A tyrosine on a loop beside a β-sheet is the landmark of this site on small ribosomal subunit protein bS6. The neighbouring strands offer a mix of hydrophobic and charged side chains, and the binder modelled against them was a nanobody.

Target sequence: MRTYEFVSIFNTKEDNYAVGLKAVKELLQKHGVEISSEEDMSDRQLAYPVKKEERGHYHLFVIKAAPESLVKIDEDLKLTPSVLKYLFVKQEK

Starting nanobody: QLQLVESGGGLVQAGGSMRLSCAASRNIIDFYVGWHRQAPGKQRELVAKILLTATRYADSVKGRFTISRDNTKNTVYLQMNSLKVEDTAVYYCAALDVLEEEEYWGQGTQVTVSS

The two are predicted to dock like this:
Amino acid sequence: MRTYEFVSIFNTKEDNYAVGLKAVKELLQKHGVEISSEEDMSDRQLAYPVKKEERGHYHLFVIKAAPESLVKIDEDLKLTPSVLKYLFVKQEK
Amino acid sequence: QLQLVESGGGLVQAGGSMRLSCAASRNIIDFYVGWHRQAPGKQRELVAKILLTATRYADSVKGRFTISRDNTKNTVYLQMNSLKVEDTAVYYCAALDVLEEEEYWGQGTQVTVSS
Repeated sequence: MRTYEFVSIFNTKEDNYAVGLKAVKELLQKHGVEISSEEDMSDRQLAYPVKKEERGHYHLFVIKAAPESLVKIDEDLKLTPSVLKYLFVKQEK
Repeated sequence: QLQLVESGGGLVQAGGSMRLSCAASRNIIDFYVGWHRQAPGKQRELVAKILLTATRYADSVKGRFTISRDNTKNTVYLQMNSLKVEDTAVYYCAALDVLEEEEYWGQGTQVTVSS
């Protein structure tokens, strides 16, 4: 189990943030990931368009996960329509 | 390409305060920006980092140091209060572009805390 900072950027149109956030939390739980904390970082203009979207809704998780679980989570995230971009950053001790 | 330039370092007495600045050559609003330090004979360690409004601090500096940003100036600050001799180090600014997954480092600025 290692600690990661997990940045998710959601589509801001309609209910995509709410729907996407629920989907992300469900897939984290499916893979045995513990959410230590989370922060809604609001929507904002992106530095450049991602998947033709000019805005993104940022959300930060601090999670504890087995490194091998991240491979499976990465596969599921790629199939999650509301998620524009994401990044896992291993937390420094 | 991104350039990061640290400034504000120097000599300060223990118990004193100092503010470091990290000026970026362009907009870093989407960057995960942090301060790291390396004391003589030690490994480089994280001091503080900021992404948008979220901040994180090393335990050794929590309550004494504050990271902040001014996006209109493309600058990230580290306010250091109640400085200790143990805070003596070269302080480096680092920025991680979350969208491109690229990391950039400044050249460092020396902070020396005298007793």

All structures and binding effects here were predicted by computation, and none was measured in an experiment. Residues are numbered sequentially along each chain, not by an antibody scheme. Each design was built from and compared with the baseline, meaning the best design up to that point.

## Design 1: E100R

Replacing E100 in CDR3 with arginine gave a predicted gain. The glutamate had rested against target Y48, the loop tyrosine, and hydrogen bonded to it. Arginine kept the packing and made a hydrogen bond through its backbone instead. With such similar contacts, removing the negative charge may have mattered more than anything specific to arginine. E100R entered the baseline.

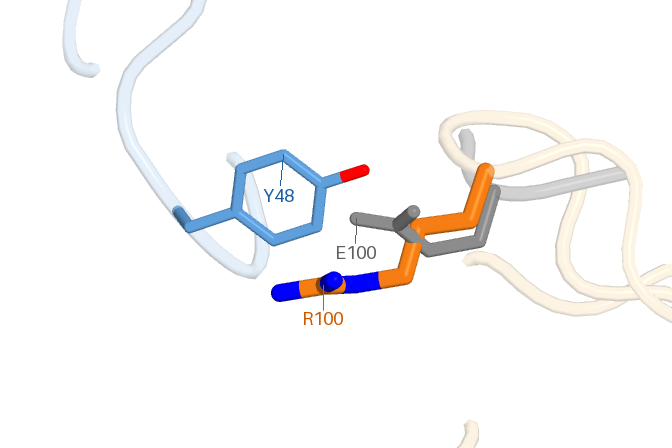
E100R beside target Y48, with the old side chain in gray, the new one in orange and the target in blue. Throughout, dashed lines are the polar contacts of just the one model drawn; some don't hold up in repeat predictions, and the text doesn't count them.

## Design 2: L52M and D97W

Combining L52M in CDR2 with D97W in CDR3 produced a predicted loss. Methionine met the same target residues as leucine: M41, R44 and Y58. Tryptophan leaned on target Y48, which aspartate had only grazed, while binder R100 lost its backbone hydrogen bond to that tyrosine. The bulky ring may have disturbed CDR3, but the two effects could not be separated. Neither replacement was kept.

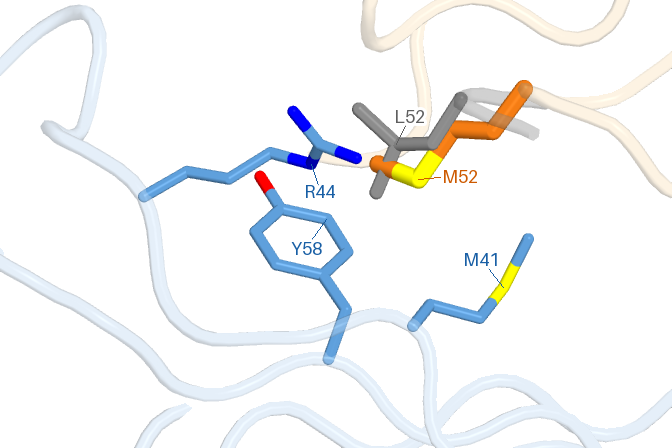
L52M with target M41, R44 and Y58.

## Design 3: R56K

The CDR2 replacement R56K came out as a predicted loss. Arginine had formed a salt bridge with target E5, lain against target Q91 and hydrogen bonded to the backbone of target E92. Lysine retained only the Q91 contact. Positive charge alone was apparently insufficient, perhaps because a single amine cannot span several partners as a guanidinium group can. R56 stayed.

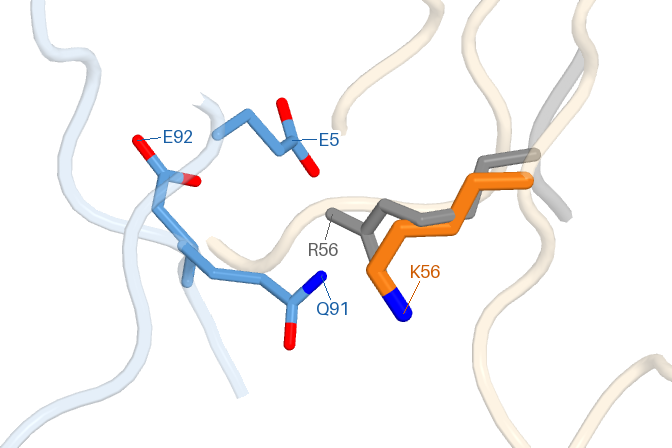
R56K with target E5, Q91 and E92.

## Design 4: D30W

With D30W in CDR1, the result was a large predicted loss. Aspartate had hydrogen bonded to target Y58 and the backbone of target A47, whereas the tryptophan variant could not be placed reliably on the target. A large ring probably could not substitute for a short polar group here, and D30 was retained.

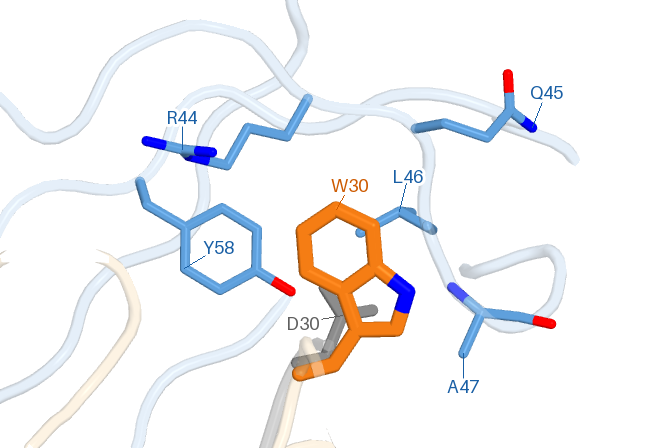
D30W with target R44, Q45, L46, A47 and Y58.

## Design 5: F31S

F31S, also in CDR1, brought a predicted gain and was carried forward. Neither side chain made lasting contact with the target. Elsewhere, binder Y32 picked up packing against target V7, and binder R56 lost its salt bridge to target E5. The contacts do not clearly explain the gain, though a smaller residue may have let the loop settle differently.

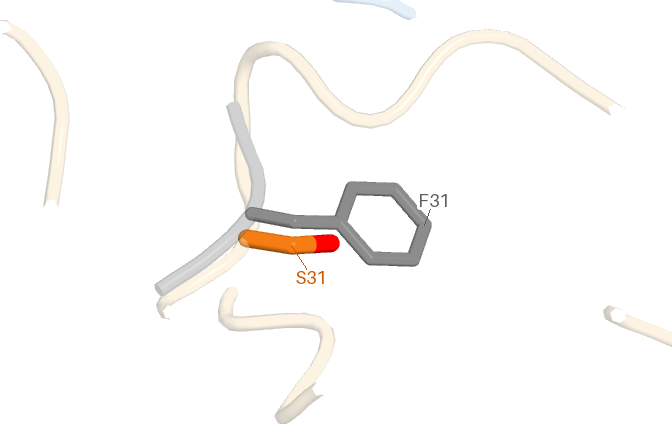
F31S, with no target residue close enough to be drawn.

## Design 6: T53M

Changing T53 in CDR2 to methionine led to a predicted loss. Threonine had hydrogen bonded to target E39, while methionine only brushed target E39 and M41. Salt bridges appeared from binder D30 to target R44 and from binder R56 to target E5, but did not rescue the design. A small hydroxyl seems the better partner for the E39 carboxylate, and T53 remained.

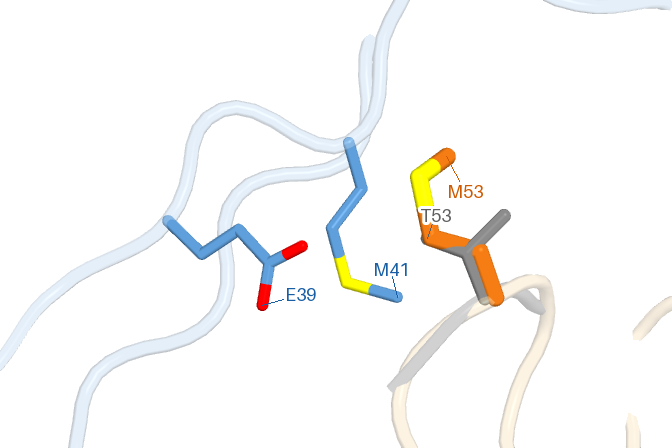
T53M with target E39 and M41.

## Design 7: L99W

L99W in CDR3 caused a large predicted loss and was dropped. Leucine had nestled against target Y48 and V50, with its backbone hydrogen bonded to target K85. Tryptophan kept that bond and touched target I9, L46, V50, L84 and K85, but left Y48. The wider contact was no advantage, possibly because the ring fitted awkwardly between loop and sheet.

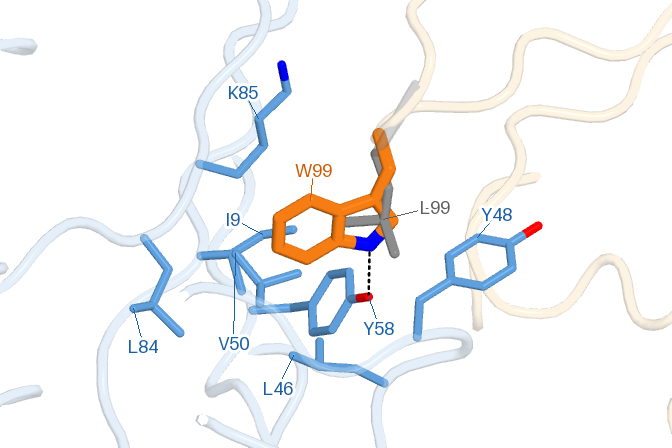
L99W with target residues including I9, L46, Y48, V50, L84 and K85.

## Design 8: A54H and E101Y

Together, A54H in CDR2 and E101Y in CDR3 gave a predicted loss. Histidine settled against target L60, which alanine had scarcely reached. Tyrosine preserved the contact with target L87 but gave up glutamate's packing and salt bridge with target K85. Losing K85 may have outweighed the added contact, although either replacement could have been responsible. The baseline was unchanged.

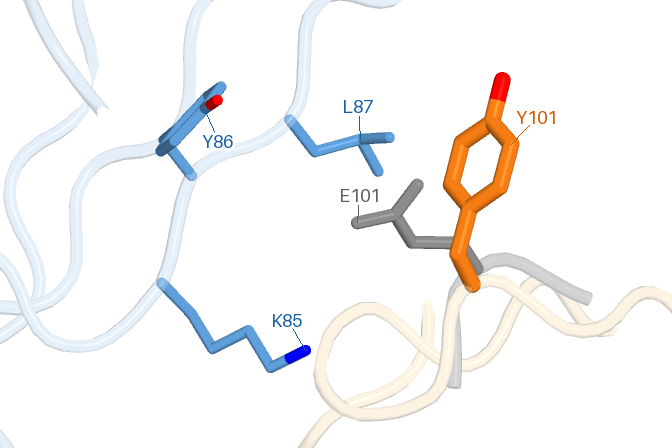
E101Y with target K85, Y86 and L87.

## Design 9: Y32H

Histidine in place of Y32 in CDR1 resulted in a large predicted loss. Tyrosine had hydrogen bonded to target E5 and covered target E5, V7 and V89. With histidine, no dependable binding arrangement emerged. The smaller, more polar ring may have covered this partly hydrophobic stretch of sheet too poorly. Y32 stayed.

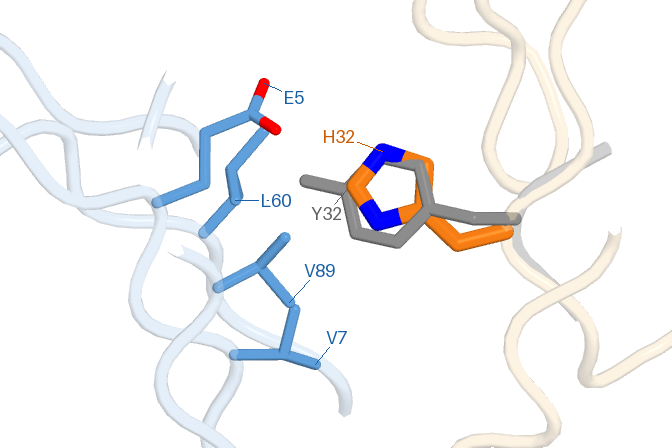
Y32H with target E5, V7, L60 and V89.

## Design 10: R100K

R100K in CDR3 left predicted binding essentially unchanged. Lysine reproduced both the packing against target Y48 and the backbone hydrogen bond to it. That makes chemical sense, since both residues have long aliphatic stems and a backbone bond needs no particular side chain. The baseline kept arginine.

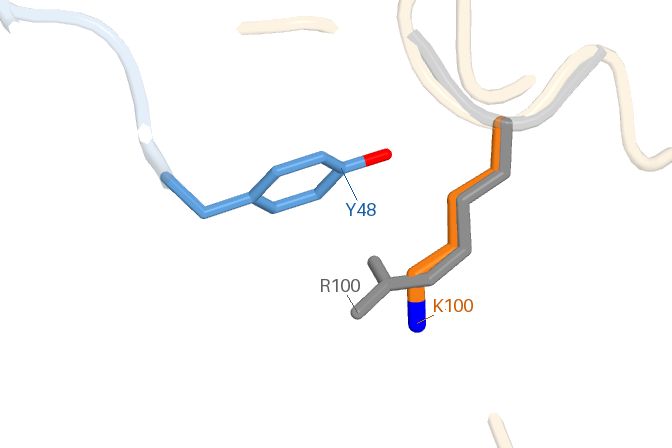
R100K beside target Y48.

## Design 11: D97I

The outcome of D97I in CDR3 was a predicted loss, so it was set aside. Neither residue touched the target consistently. Binder R56 regained its salt bridge to target E5 and binder L99 added packing with target K85, but binder D30 lost its hydrogen bond to the backbone of target A47. An indirect effect on loop shape is plausible, though the contacts leave the cause open.

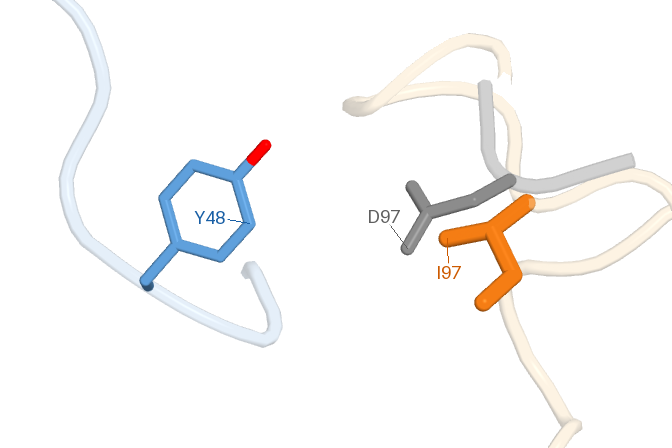
D97I with target Y48.

## Design 12: L52I and A54Y

The CDR2 pair L52I and A54Y yielded a predicted gain. Isoleucine kept leucine's contacts with target M41, R44 and Y58. Where alanine had hardly reached the sheet, tyrosine lay across target E5, L60 and V62 and hydrogen bonded to E5. Binder R56 also gained a salt bridge to target E92, while binder Y32 lost contact with target V89.

Tyrosine plausibly suits a hydrophobic patch next to an acid, offering a ring to one and a hydroxyl to the other. Neither replacement was tested alone, however, so the credit belongs to the pair. Both joined the baseline.

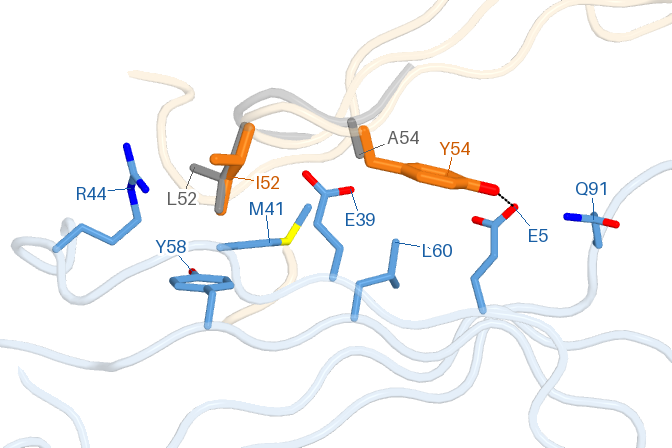
A54Y and L52I with target residues including E5, M41, R44, Y58 and L60.

## Design 13: T53F and V98Y

Introducing T53F in CDR2 and V98Y in CDR3 brought a large predicted loss. Phenylalanine traded the hydrogen bond to target E39 for packing against target E39 and M41. Tyrosine kept valine's contact with target L87 and extended to target V7, which binder Y32 and L51 both ceased to touch. The salt bridge from binder R56 moved from target E92 to E5. The added bulk may have displaced well-fitted neighbours, and neither replacement was kept.

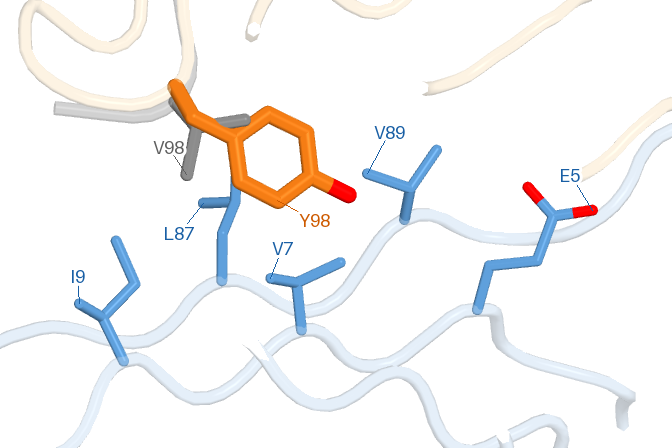
V98Y with target E5, V7, I9, L87 and V89.

## Design 14: L51N and V98G

L51N in CDR2, made alongside V98G in CDR3, gave a large predicted loss. Leucine had covered target V7 and valine had covered target L87, but the variant's position on the target was too uncertain to assign contacts. Stripping hydrophobic cover from the sheet is a likely cause, with each replacement's share unknown. Both were discarded.

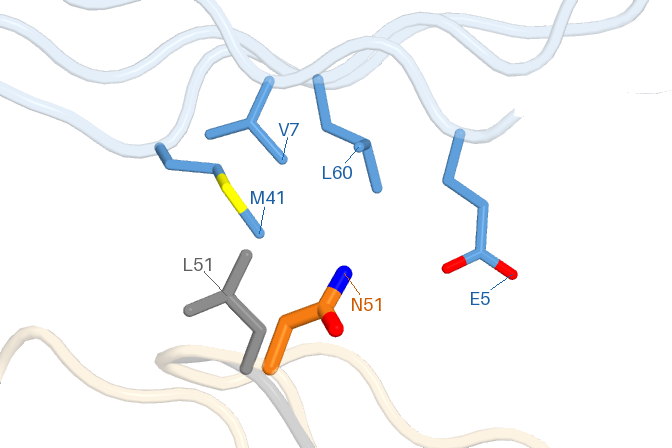
L51N laid onto the earlier design's pose, with target E5, V7, M41 and L60.

## Design 15: L96S

Swapping L96 in CDR3 for serine produced a large predicted loss. Leucine had sat against target L87, whereas serine made no persistent contact. This single replacement suggests that the leucine pairing was an important part of the interface, with serine too short and polar to stand in. L96 was retained.

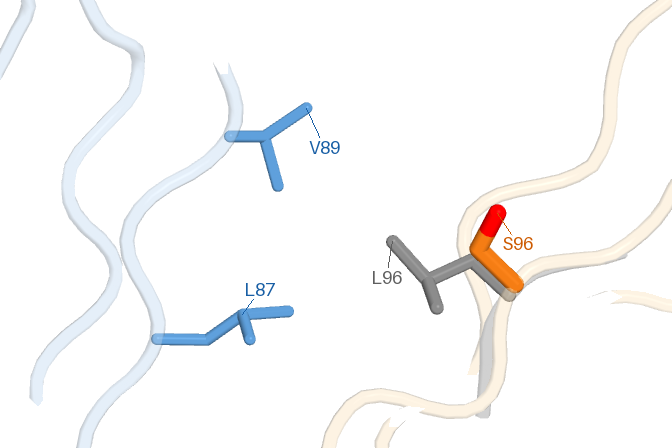
L96S with target L87 and V89.

## Design 16: R100L and E101R

The CDR3 replacements R100L and E101R were roughly neutral for predicted binding and were not adopted. Leucine stayed against target Y48 without arginine's hydrogen bonds. At 101, arginine put a like charge near target K85 in place of the salt bridge, but kept touching target L87 and hydrogen bonded to the backbone of target Y86. Binder Y32 and R56 also recovered contacts with target V89 and E5, respectively. These changes may have offset one another.

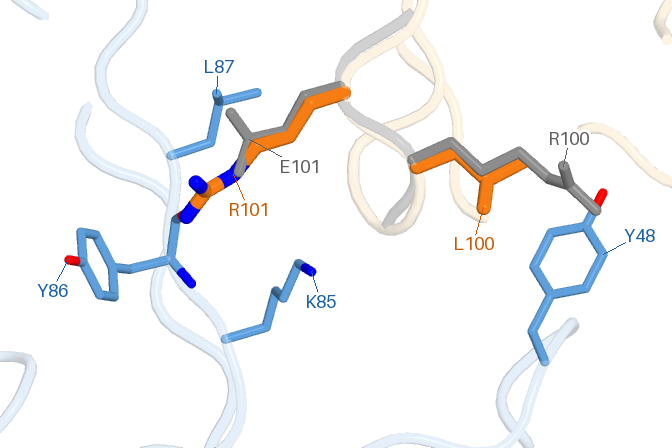
E101R and R100L with target Y48, K85, Y86 and L87.

## Design 17: Y32W and R100T

Pairing Y32W in CDR1 with R100T in CDR3 gave neither a predicted gain nor a loss. Tryptophan exchanged tyrosine's hydrogen bond to target E5 and contact with target V7 for packing against target E5 and L60. Threonine only skimmed target Y48. Meanwhile, binder V98 reached target V7, and binder K49 and R56 added contacts with target E5. A large aromatic at 32 may matter more than its hydroxyl, though compensation is possible. The baseline stood.

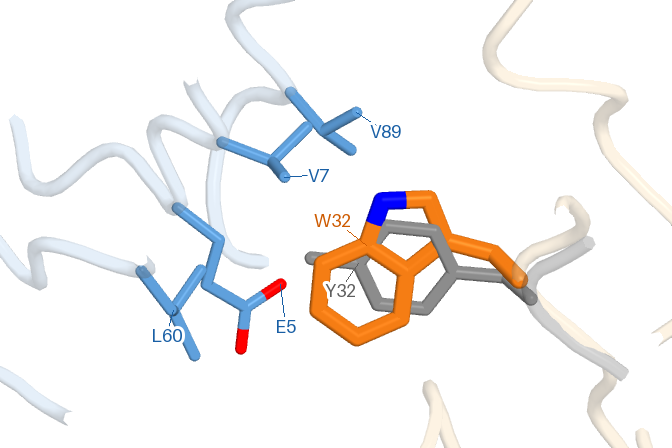
Y32W with target E5, V7, L60 and V89.

## Design 18: L99I

L99I in CDR3 made no appreciable difference to predicted binding. Isoleucine kept the contacts with target Y48 and V50 and the backbone bond to target K85, but no longer touched target L46. Binder V98 gained contact with target V7, while binder R100 lost its backbone bond to target Y48. Unlike tryptophan, an aliphatic residue of leucine's size appeared to fit. L99 remained in the baseline.

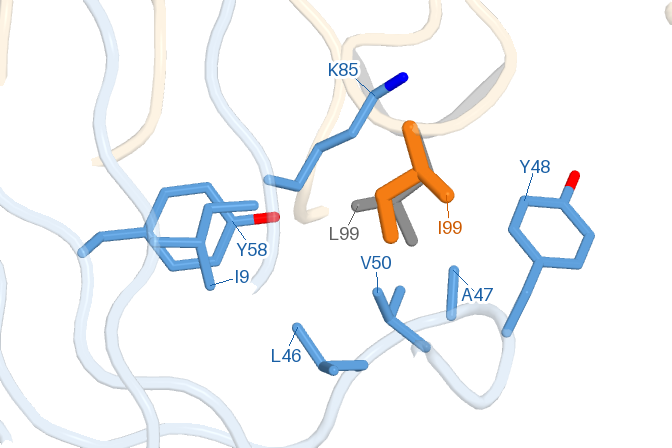
L99I with target residues including L46, Y48, V50 and K85.

## Design 19: E101F

Replacing E101 in CDR3 with phenylalanine gave a predicted loss and was not carried forward. The ring touched target L87 but lost the packing and salt bridge with target K85, as tyrosine had. Binder D30, L51 and R56 also lost interactions with target A47, V7 and E92, respectively, although D30 added packing with target Y58. Since arginine was tolerated in design 16, this position may favor a flexible side chain that makes a polar contact, without strictly requiring negative charge.

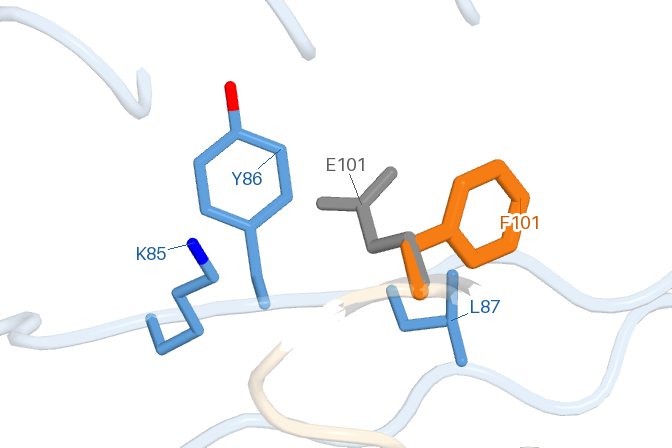
E101F with target K85, Y86 and L87.

## The resulting nanobody

Design 12 was the best overall. It carried F31S, L52I, A54Y and E100R, with a large predicted gain over the start and a confidently modelled interface.

Final sequence: QLQLVESGGGLVQAGGSMRLSCAASRNIIDSYVGWHRQAPGKQRELVAKILITYTRYADSVKGRFTISRDNTKNTVYLQMNSLKVEDTAVYYCAALDVLREEEYWGQGTQVTVSS

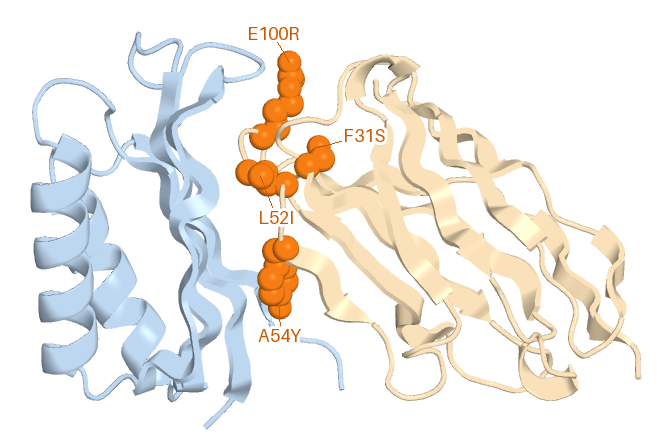
The whole final complex, with the target in pale blue, the binder in pale orange and side chains that differ from the start as orange spheres.

## What this target wants

The predictions favor medium-sized aliphatic residues at the hydrophobic contacts: binder L96 and V98 on target L87, L51 on target V7, and leucine or isoleucine at 99 against target Y48 and V50. They also favor a large aromatic at binder position 32 near target E5, and the pair I52 and Y54 covering target M41, Y58, L60 and V62.

Among polar contacts, they favor binder D30 facing target A47 and Y58, T53 facing target E39, R56 beside target Q91 and E92, and E101 facing target K85. Serine was preferred to phenylalanine at binder position 31, as was aspartate to isoleucine at 97. Position 100 seemed permissive once its glutamate was gone.

On the binder, the predictions argue against tryptophan at 30 or 99, histidine at 32, lysine at 56, larger hydrophobic residues at 53 or 97, and aromatics at 101. They also strongly disfavor swapping the aliphatic side chains that cover the target's sheet for small or polar ones.